Thioredoxin asks a binder to recognize a surface of mixed chemistry. Beside the active-site cysteines of this gammaproteobacterial protein, an exposed tryptophan and a partly hydrophobic loop lie among charged side chains, so a partner must cover greasy patches without stranding polar groups.

The target sequence: MGIDGERYISGDNMKSLLKFEADWCGPCQQLKPIVKQHISDHPDVVLDTVNVDDPQRADLVVEHGVRAIPTLVLLEDGEVKARHQSTLPAPQLDVFVSQ

The starting binder, a nanobody: EVQLQASGGGLVQPGGSLRLSCAASGIIISSIVMSWYRQAPGKQREVVATIYVDGSTKYQDSVEGRFTISRDMAKNTVYLQMNSLKPEDTAVYFCNAIDVANGNLIYWGQGTQVTVSS

The two are predicted to dock like this:
Amino acid sequence: MGIDGERYISGDNMKSLLKFEADWCGPCQQLKPIVKQHISDHPDVVLDTVNVDDPQRADLVVEHGVRAIPTLVLLEDGEVKARHQSTLPAPQLDVFVSQ
Amino acid sequence: EVQLQASGGGLVQPGGSLRLSCAASGIIISSIVMSWYRQAPGKQREVVATIYVDGSTKYQDSVEGRFTISRDMAKNTVYLQMNSLKPEDTAVYFCNAIDVANGNLIYWGQGTQVTVSS
């Protein structure tokens, strides 16, 4: 009985957080535990980590107009709601994602 | 003002060679991560080769062994040596820089056309 309910829920209220980063990026390493904790506390938010060195994900850097790393892009139902350049502390991440 | 000037594209037969150049001004290439990207008609832009601050390199699987990224610090220029060219390599090639010393800001050069056809 739960099969049809899954189709009605998926994608309609989905909040996604795109995180653009690289392994050699110091501020990216500072942001990692902050985002990890936020996602752990908010299971309704889907994290997609985009490594700028990944050949198969490079077009996302262009698509989202990423001008620096780290960059966070907040999506709701596939539409860009907000973006943020640089690292940020946990309270500011909470505000950013709540938009 | 940061500028990346890509050049060296052209028409070449299959099996031929070209060398692309990306001359940088307004930044010093020893402090940046430089990449070559390409975009074929109707396809998404993809990274082809990267040279990191420490001089190490990474290549897309389809070009490894045929392409070599290198840099000349005296000329503040990054190169892409392209050997054994195939029709599939036909694309506009762009250089890209990430300035590690200045906020990891990302810069793009204008493209240079590479056409491989018989």
């Amino acid at each position: 009985m739960g099969i049809d309910g899954e189709r009605y829920i998926s994608g309609d209220n989905m909040k996604s957080l795109l995180k653009f980063e690289a392994d050699w990026c110091g501020p990216c390493q500072q942001l990692k535990p902050i985002v990890k904790q936020h996602i752990s506390d908010h299971p309704d938010v889907v994290l997609d980590t985009v490594n700028v060195d990944d050949p198969q994900r490079a077009d996302l850097v262009v698509e989202h107009g990423v001008r620096a790393i780290p960059t966070l892009v907040l999506l709701e139902d596939g539409e860009v709601k907000a973006r943020h350049q640089s690292t940020l502390p946990a309270p500011q991440l909470d505000v950013f994602v709540s938009q | 003002e940061v500028q990346l000037q890509a050049s060296g594209g052209g028409l070449v037969q299959p099996g031929g060679s070209l060398r692309l150049s990306c001359a940088a001004s307004g930044i010093i290439i020893s402090s940046i991560v430089m990449s070559w990207y390409r975009q074929a008609p109707g396809k998404q832009r993809e990274v082809v080769a990267t040279i990191y601050v420490d001089g190490s390199t990474k290549y897309q699987d389809s070009v490894e062994g045929r392409f070599t990224i290198s840099r000349d610090m005296a000329k503040n220029t990054v190169y892409l040596q392209m050997n054994s060219l195939k029709p599939e390599d036909t694309a506009v090639y762009f250089c890209n820089a990430i300035d590690v010393a200045n906020g990891n800001l990302i810069y793009w050069g204008q493209g240079t056309q590479v056409t491989v056809s018989s």

All structures and binding changes here are computed predictions, not measurements. Numbering runs sequentially along each chain, without an antibody scheme.

At the start, binder Val33, Tyr52, Ile98 and Val100 gather around target Trp24, while Asn104 and Ile106 in the binder's CDR3 loop lie along target residues 66–69. Each step edits the reference, the best binder so far.

## Step 1: Four edits in CDR3

Does Ile98→Ala/Val100→Ile/Leu105→Gln/Ile106→Phe compromise binding? Yes, predicted binding weakens. In the reference, the first two positions touch target Trp24 and the others lie by its Arg67 and Ala68. The variant has no reliable placement, so its contacts are unknown, and no single edit can be blamed.

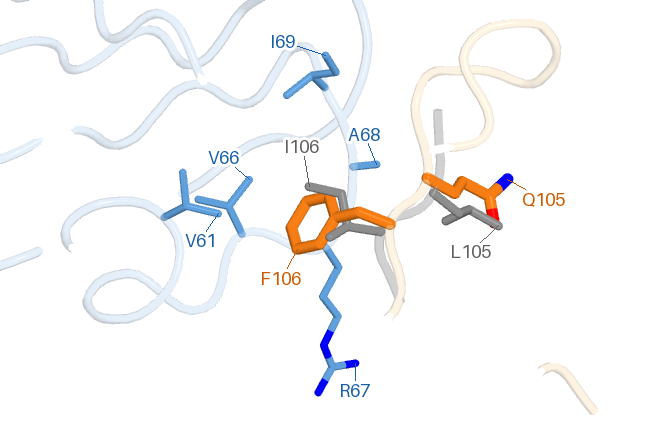
Ile106→Phe and Leu105→Gln overlaid on the reference pose, with old side chains gray, new ones orange, and target residues, including Val66 and Arg67, blue. These views use one predicted model apiece and draw its polar contacts as dashes; the description keeps to bonds found in a majority of the models.

## Step 2: Tryptophan at 98

True or false: would Ile98→Trp boost affinity? False; predicted affinity goes down. Binder Ile98 rests against target Trp24, whereas the tryptophan version finds no convincing fit. A second indole ring may be too bulky here.

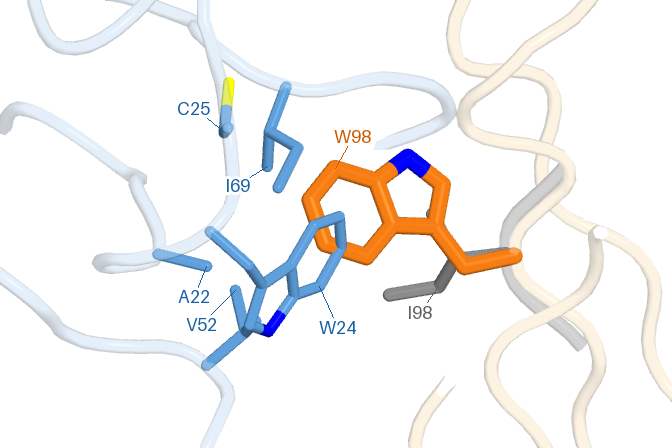
Ile98→Trp overlaid on the reference pose near target Trp24 and Val52.

## Step 3: Across CDR2 and CDR3

Does Tyr52→Asp/Ile98→Val/Val100→Pro/Asn104→Ser help or hurt? It hurts predicted binding. Three of the original residues touch target Trp24, and the fourth hydrogen-bonds to its Ile69. The new contacts are uncertain, but binder Asp52 could repel target Asp53, the tyrosine's hydrogen-bond partner.

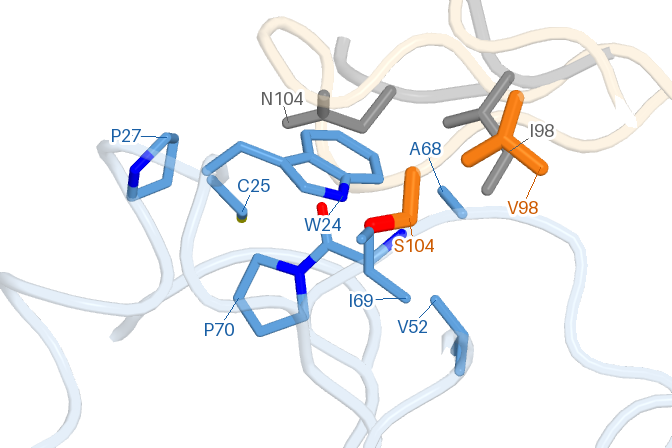
Asn104→Ser and Ile98→Val overlaid on the reference pose near target Trp24 and Ile69.

## Step 4: Across CDR1 and CDR3

Suppose Ile32→Ser/Ile98→Ala/Val100→Ile/Leu105→Gln were introduced. What would happen? Binding is expected to weaken. Binder Ile32 has no lasting target contact, and the variant has no clear pose. The other three edits also appear in step 1, hinting at a shared cause, perhaps disturbed packing around target Trp24.

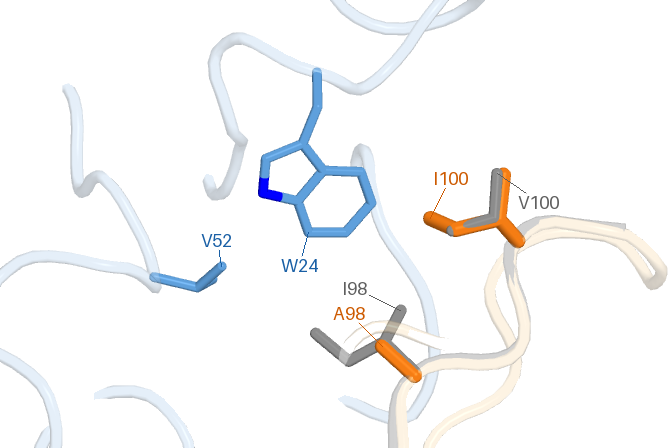
Ile98→Ala and Val100→Ile overlaid on the reference pose near target Trp24 and Val52.

## Step 5: Phenylalanine at 106

Does Ile106→Phe alone compromise binding? Yes, modelled binding suffers. Binder Ile106 nestles against target Val66, Arg67 and Ala68, sharing a backbone hydrogen bond with Arg67. Phenylalanine yields no trustworthy arrangement, possibly because its rigid ring fits poorly against this loop.

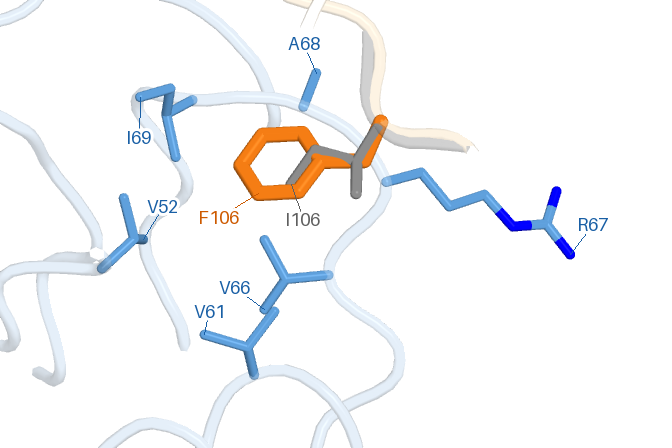
Ile106→Phe overlaid on the reference pose near target Val66, Arg67 and Ala68.

## Step 6: Positions 28 and 104–106

True or false: would Ile28→Thr/Asn104→Phe/Leu105→Lys/Ile106→Phe raise affinity? False; computed affinity falls. Binder Ile28 has no regular partner, but residues 104–106 follow the target loop. The variant cannot be placed reliably. Since it includes the unfavorable Phe106, it says little about Phe104.

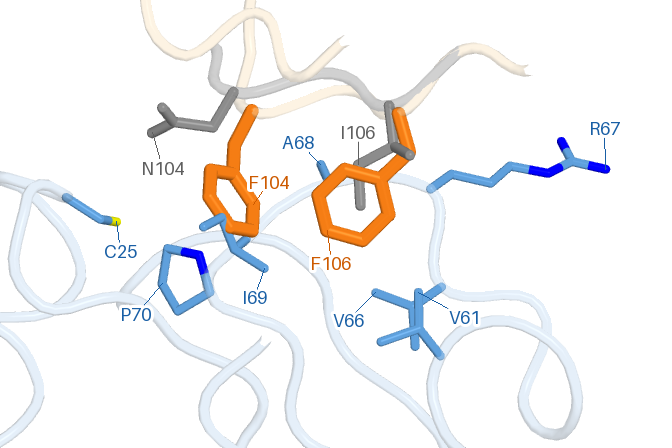
Asn104→Phe and Ile106→Phe overlaid on the reference pose near target Cys25, Arg67 and Ile69.

## Step 7: Phenylalanine at 52

Does Tyr52→Phe help or hurt? It hurts, according to the prediction. Binder Tyr52 leans on target Trp24 and hydrogen-bonds to Asp53. Phenylalanine keeps the ring but lacks the hydroxyl, so losing that polar group is a plausible cause, though the new contacts are unresolved.

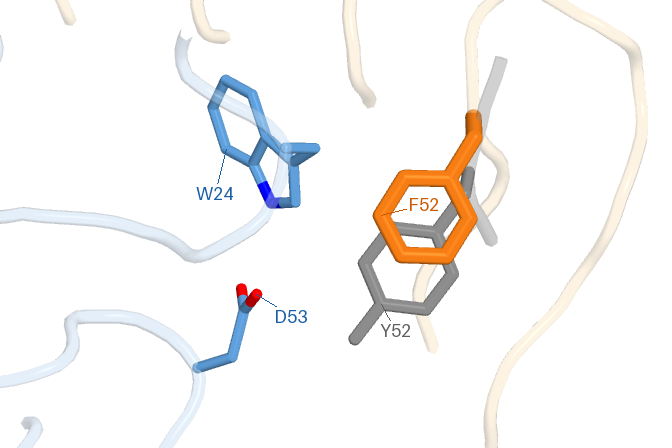
Tyr52→Phe beside target Trp24 and Asp53.

## Step 8: Positions 33 and 106

Suppose the binder carried Val33→Thr/Ile106→Pro. How would it fare? Predicted binding weakens, and no dependable pose emerges. Threonine adds polarity where valine meets target Trp24, while proline lacks the amide hydrogen that backbone pairing with target Arg67 may need. Either could contribute.

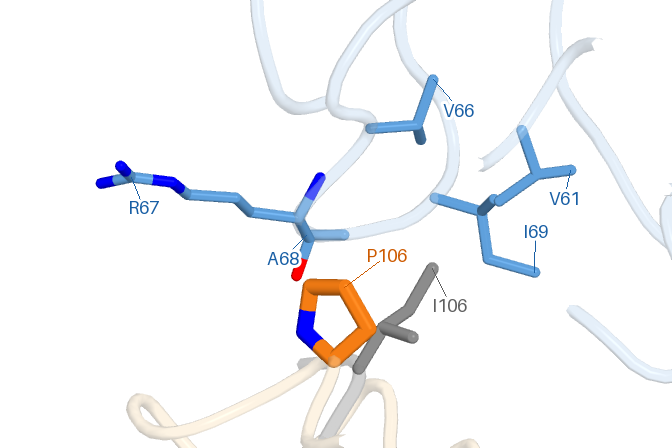
Ile106→Pro overlaid on the reference pose near target Val66, Arg67 and Ala68.

## Step 9: Positions 104 and 106

Does Asn104→Tyr/Ile106→Met compromise binding? It doesn't; predicted binding strengthens greatly, and this becomes the reference.

Binder Asn104 contacts only target Ile69. Tyr104 gives up the side-chain hydrogen bond to that residue, but keeps the backbone pairing and packing while also reaching target Trp24, Cys25 and Pro27. Binder Met106 retains the backbone bond to target Arg67 and trades contact with Ala68 for Val61. A broad ring covering nonpolar surface is an appealing explanation, although this step cannot separate the two edits.

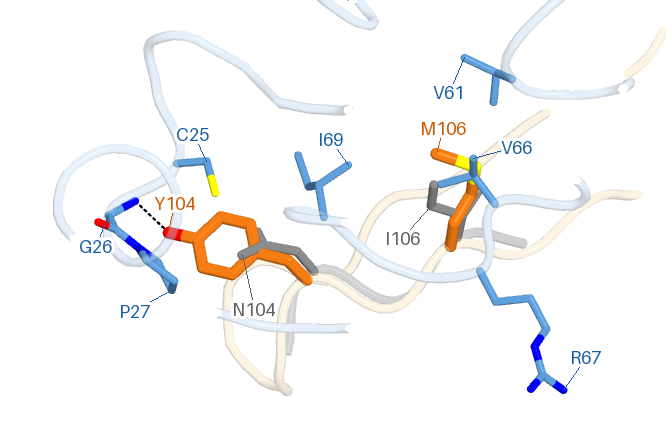
Asn104→Tyr and Ile106→Met with target Cys25, Pro27, Val61, Arg67 and Ile69.

## Step 10: Aspartate at 105

True or false: would Leu105→Asp boost affinity? False; predicted affinity drops sharply. Binder Leu105 only grazes target Arg67 and Ala68, and the variant has no clear placement, so contacts don't explain the loss. Leucine might help CDR3 hold its shape.

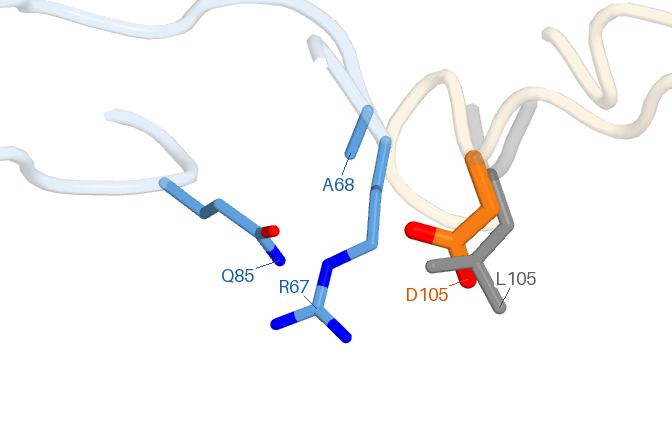
Leu105→Asp overlaid on the reference pose near target Arg67, Ala68 and Gln85.

## Step 11: Serine at 32

Does Ile32→Ser help or hurt? It helps predicted binding and joins the reference. Neither residue at this CDR1 position consistently touches the target, so contacts offer no explanation. The same edit is part of the losing set in step 4, a reminder that a group's outcome need not apply to each member.

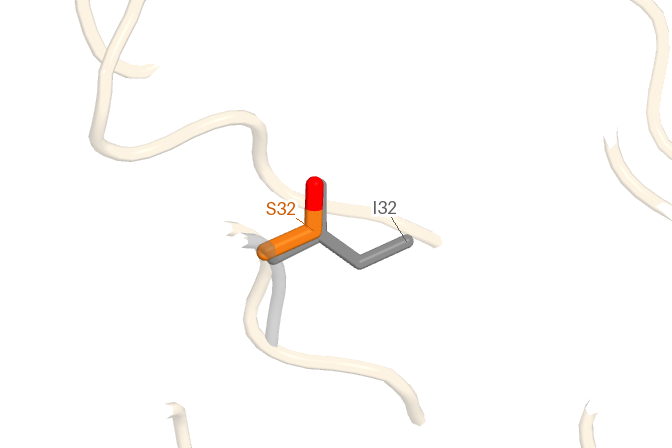
Ile32→Ser, with no target residue close enough to draw.

## Step 12: Positions 33, 100, 104 and 105

Suppose Val33→Thr/Val100→Ala/Tyr104→Leu/Leu105→Gly were introduced. What would follow? Binding is predicted to weaken greatly. The first three positions all touch target Trp24 in the reference, and the variant finds no credible fit. Thinner packing and a more flexible loop may both play a part.

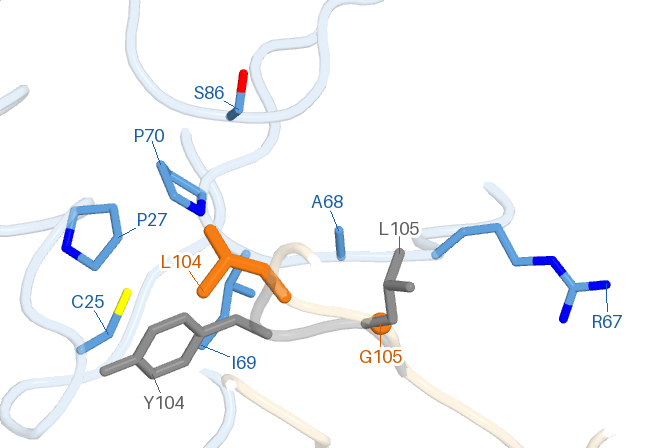
Tyr104→Leu and Leu105→Gly overlaid on the reference pose near target Pro27, Arg67 and Ile69.

## Step 13: Across all three loops

Does Ser31→Thr/Tyr52→His/Lys58→Leu/Met106→Ile compromise binding? No, modelled binding strengthens, and all four edits enter the reference.

Binder His52 stays against target Trp24 and hydrogen-bonds to Asp53, a bond Tyr52 no longer makes in the preceding reference. Binder Leu58 settles against that aspartate, which lysine only brushes. Binder Ile106 exchanges target Val61 for Val66 and Ala68 while holding on to Arg67. Position 31 still lacks a steady contact, and framework Val47 regains target Ala58. Closer fit around target Asp53 may help, but no edit is isolated.

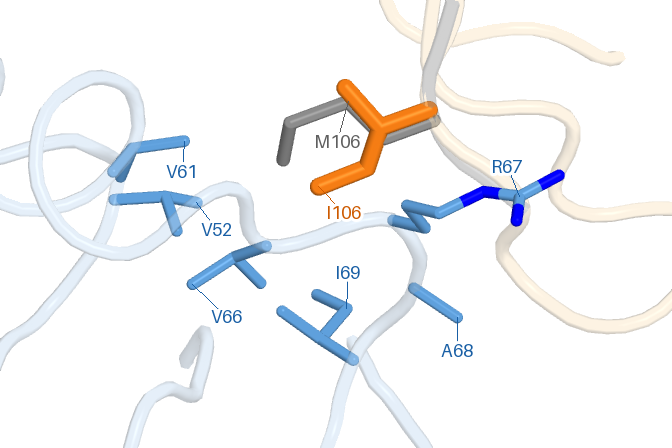
Met106→Ile with target Val61, Val66, Arg67 and Ala68.

## Step 14: Positions 98 and 104

True or false: would Ile98→Tyr/Tyr104→His increase affinity? False; computed affinity falls steeply. Both original residues touch target Trp24, and binder Tyr104 now also hydrogen-bonds to the backbone of target Gly26. The new arrangement is uncertain, but tyrosine may crowd position 98, and histidine may reach less far from 104.

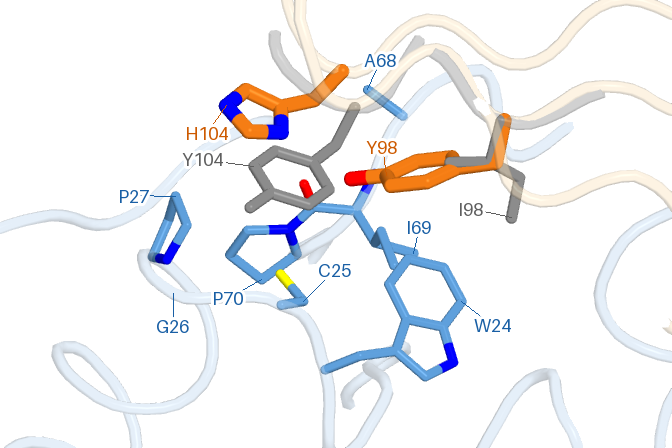
Tyr104→His and Ile98→Tyr overlaid on the reference pose near target Trp24, Gly26 and Pro27.

## Step 15: Arginine at 104

Does Tyr104→Arg help or hurt? It hurts predicted binding badly. The binder shifts, and Arg104 lands away from the tyrosine's site, touching target Leu18 and forming a salt bridge with Asp48, close to the like charge of target Arg57. Binder Val47 loses target Ala58. The salt bridge apparently cannot make up for the lost fit.

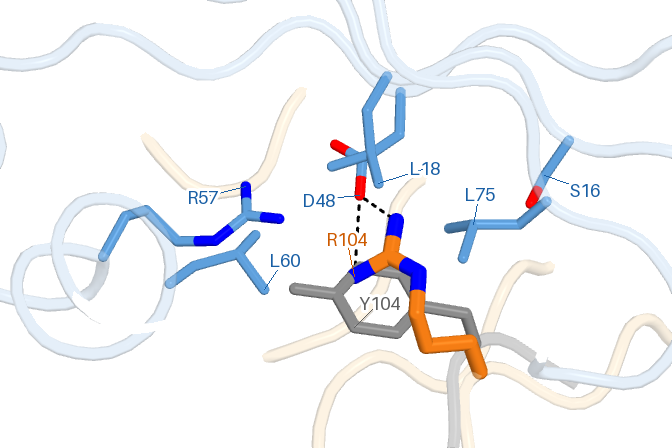
Tyr104→Arg, with the old binder overlaid on the new pose, near target Leu18, Asp48 and Arg57.

## Step 16: Asparagine at 104

Suppose Tyr104→Asn were introduced. What would happen to binding? It is expected to weaken, so tyrosine stays. Asparagine keeps the backbone pairing with target Ile69 and adds a side-chain hydrogen bond there, but loses Trp24, Cys25, Gly26 and Pro27. This isolates the tyrosine's benefit and suggests that its wider reach is the reason.

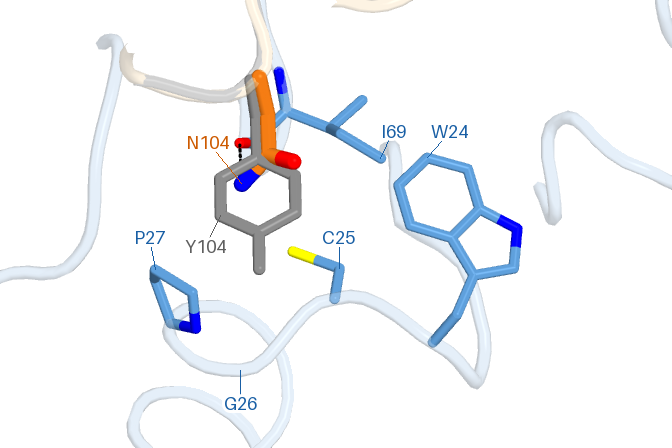
Tyr104→Asn with target Trp24, Cys25, Gly26, Pro27 and Ile69.

## What this target asks of a binder

The best design comes from step 13 and is predicted to bind far better than the start. It carries Ser31→Thr/Ile32→Ser/Tyr52→His/Lys58→Leu/Asn104→Tyr.

Its sequence: EVQLQASGGGLVQPGGSLRLSCAASGIIISTSVMSWYRQAPGKQREVVATIHVDGSTLYQDSVEGRFTISRDMAKNTVYLQMNSLKPEDTAVYFCNAIDVANGYLIYWGQGTQVTVSS

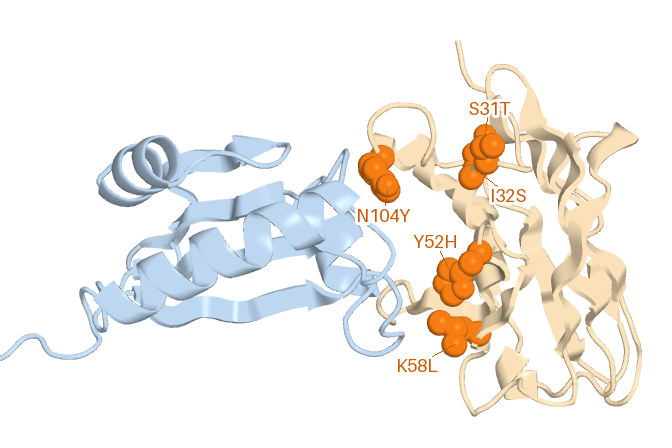
The final complex, with the target pale blue, the binder pale orange, and side chains that differ from the start as orange spheres.

The predictions favor compact hydrophobic residues around target Trp24, supplied by binder Val33, Ile98 and Val100, and backbone pairing from binder positions 104 and 106 to target Ile69 and Arg67. Tyrosine at 104 adds coverage of the active-site patch, while 106 suits a nonaromatic hydrophobe such as isoleucine or methionine. At 52, a ring that can donate a hydrogen bond appears to suit target Trp24 and Asp53, with binder Leu58 alongside. Framework residues complete the interface around target Ala58, Asp59 and Val62.

The predictions also favor Ser32 and keeping Leu105 in the binder, though neither makes much contact. They argue against bulky rings at 98 or 106, phenylalanine at 52, arginine at 104 and aspartate at 105.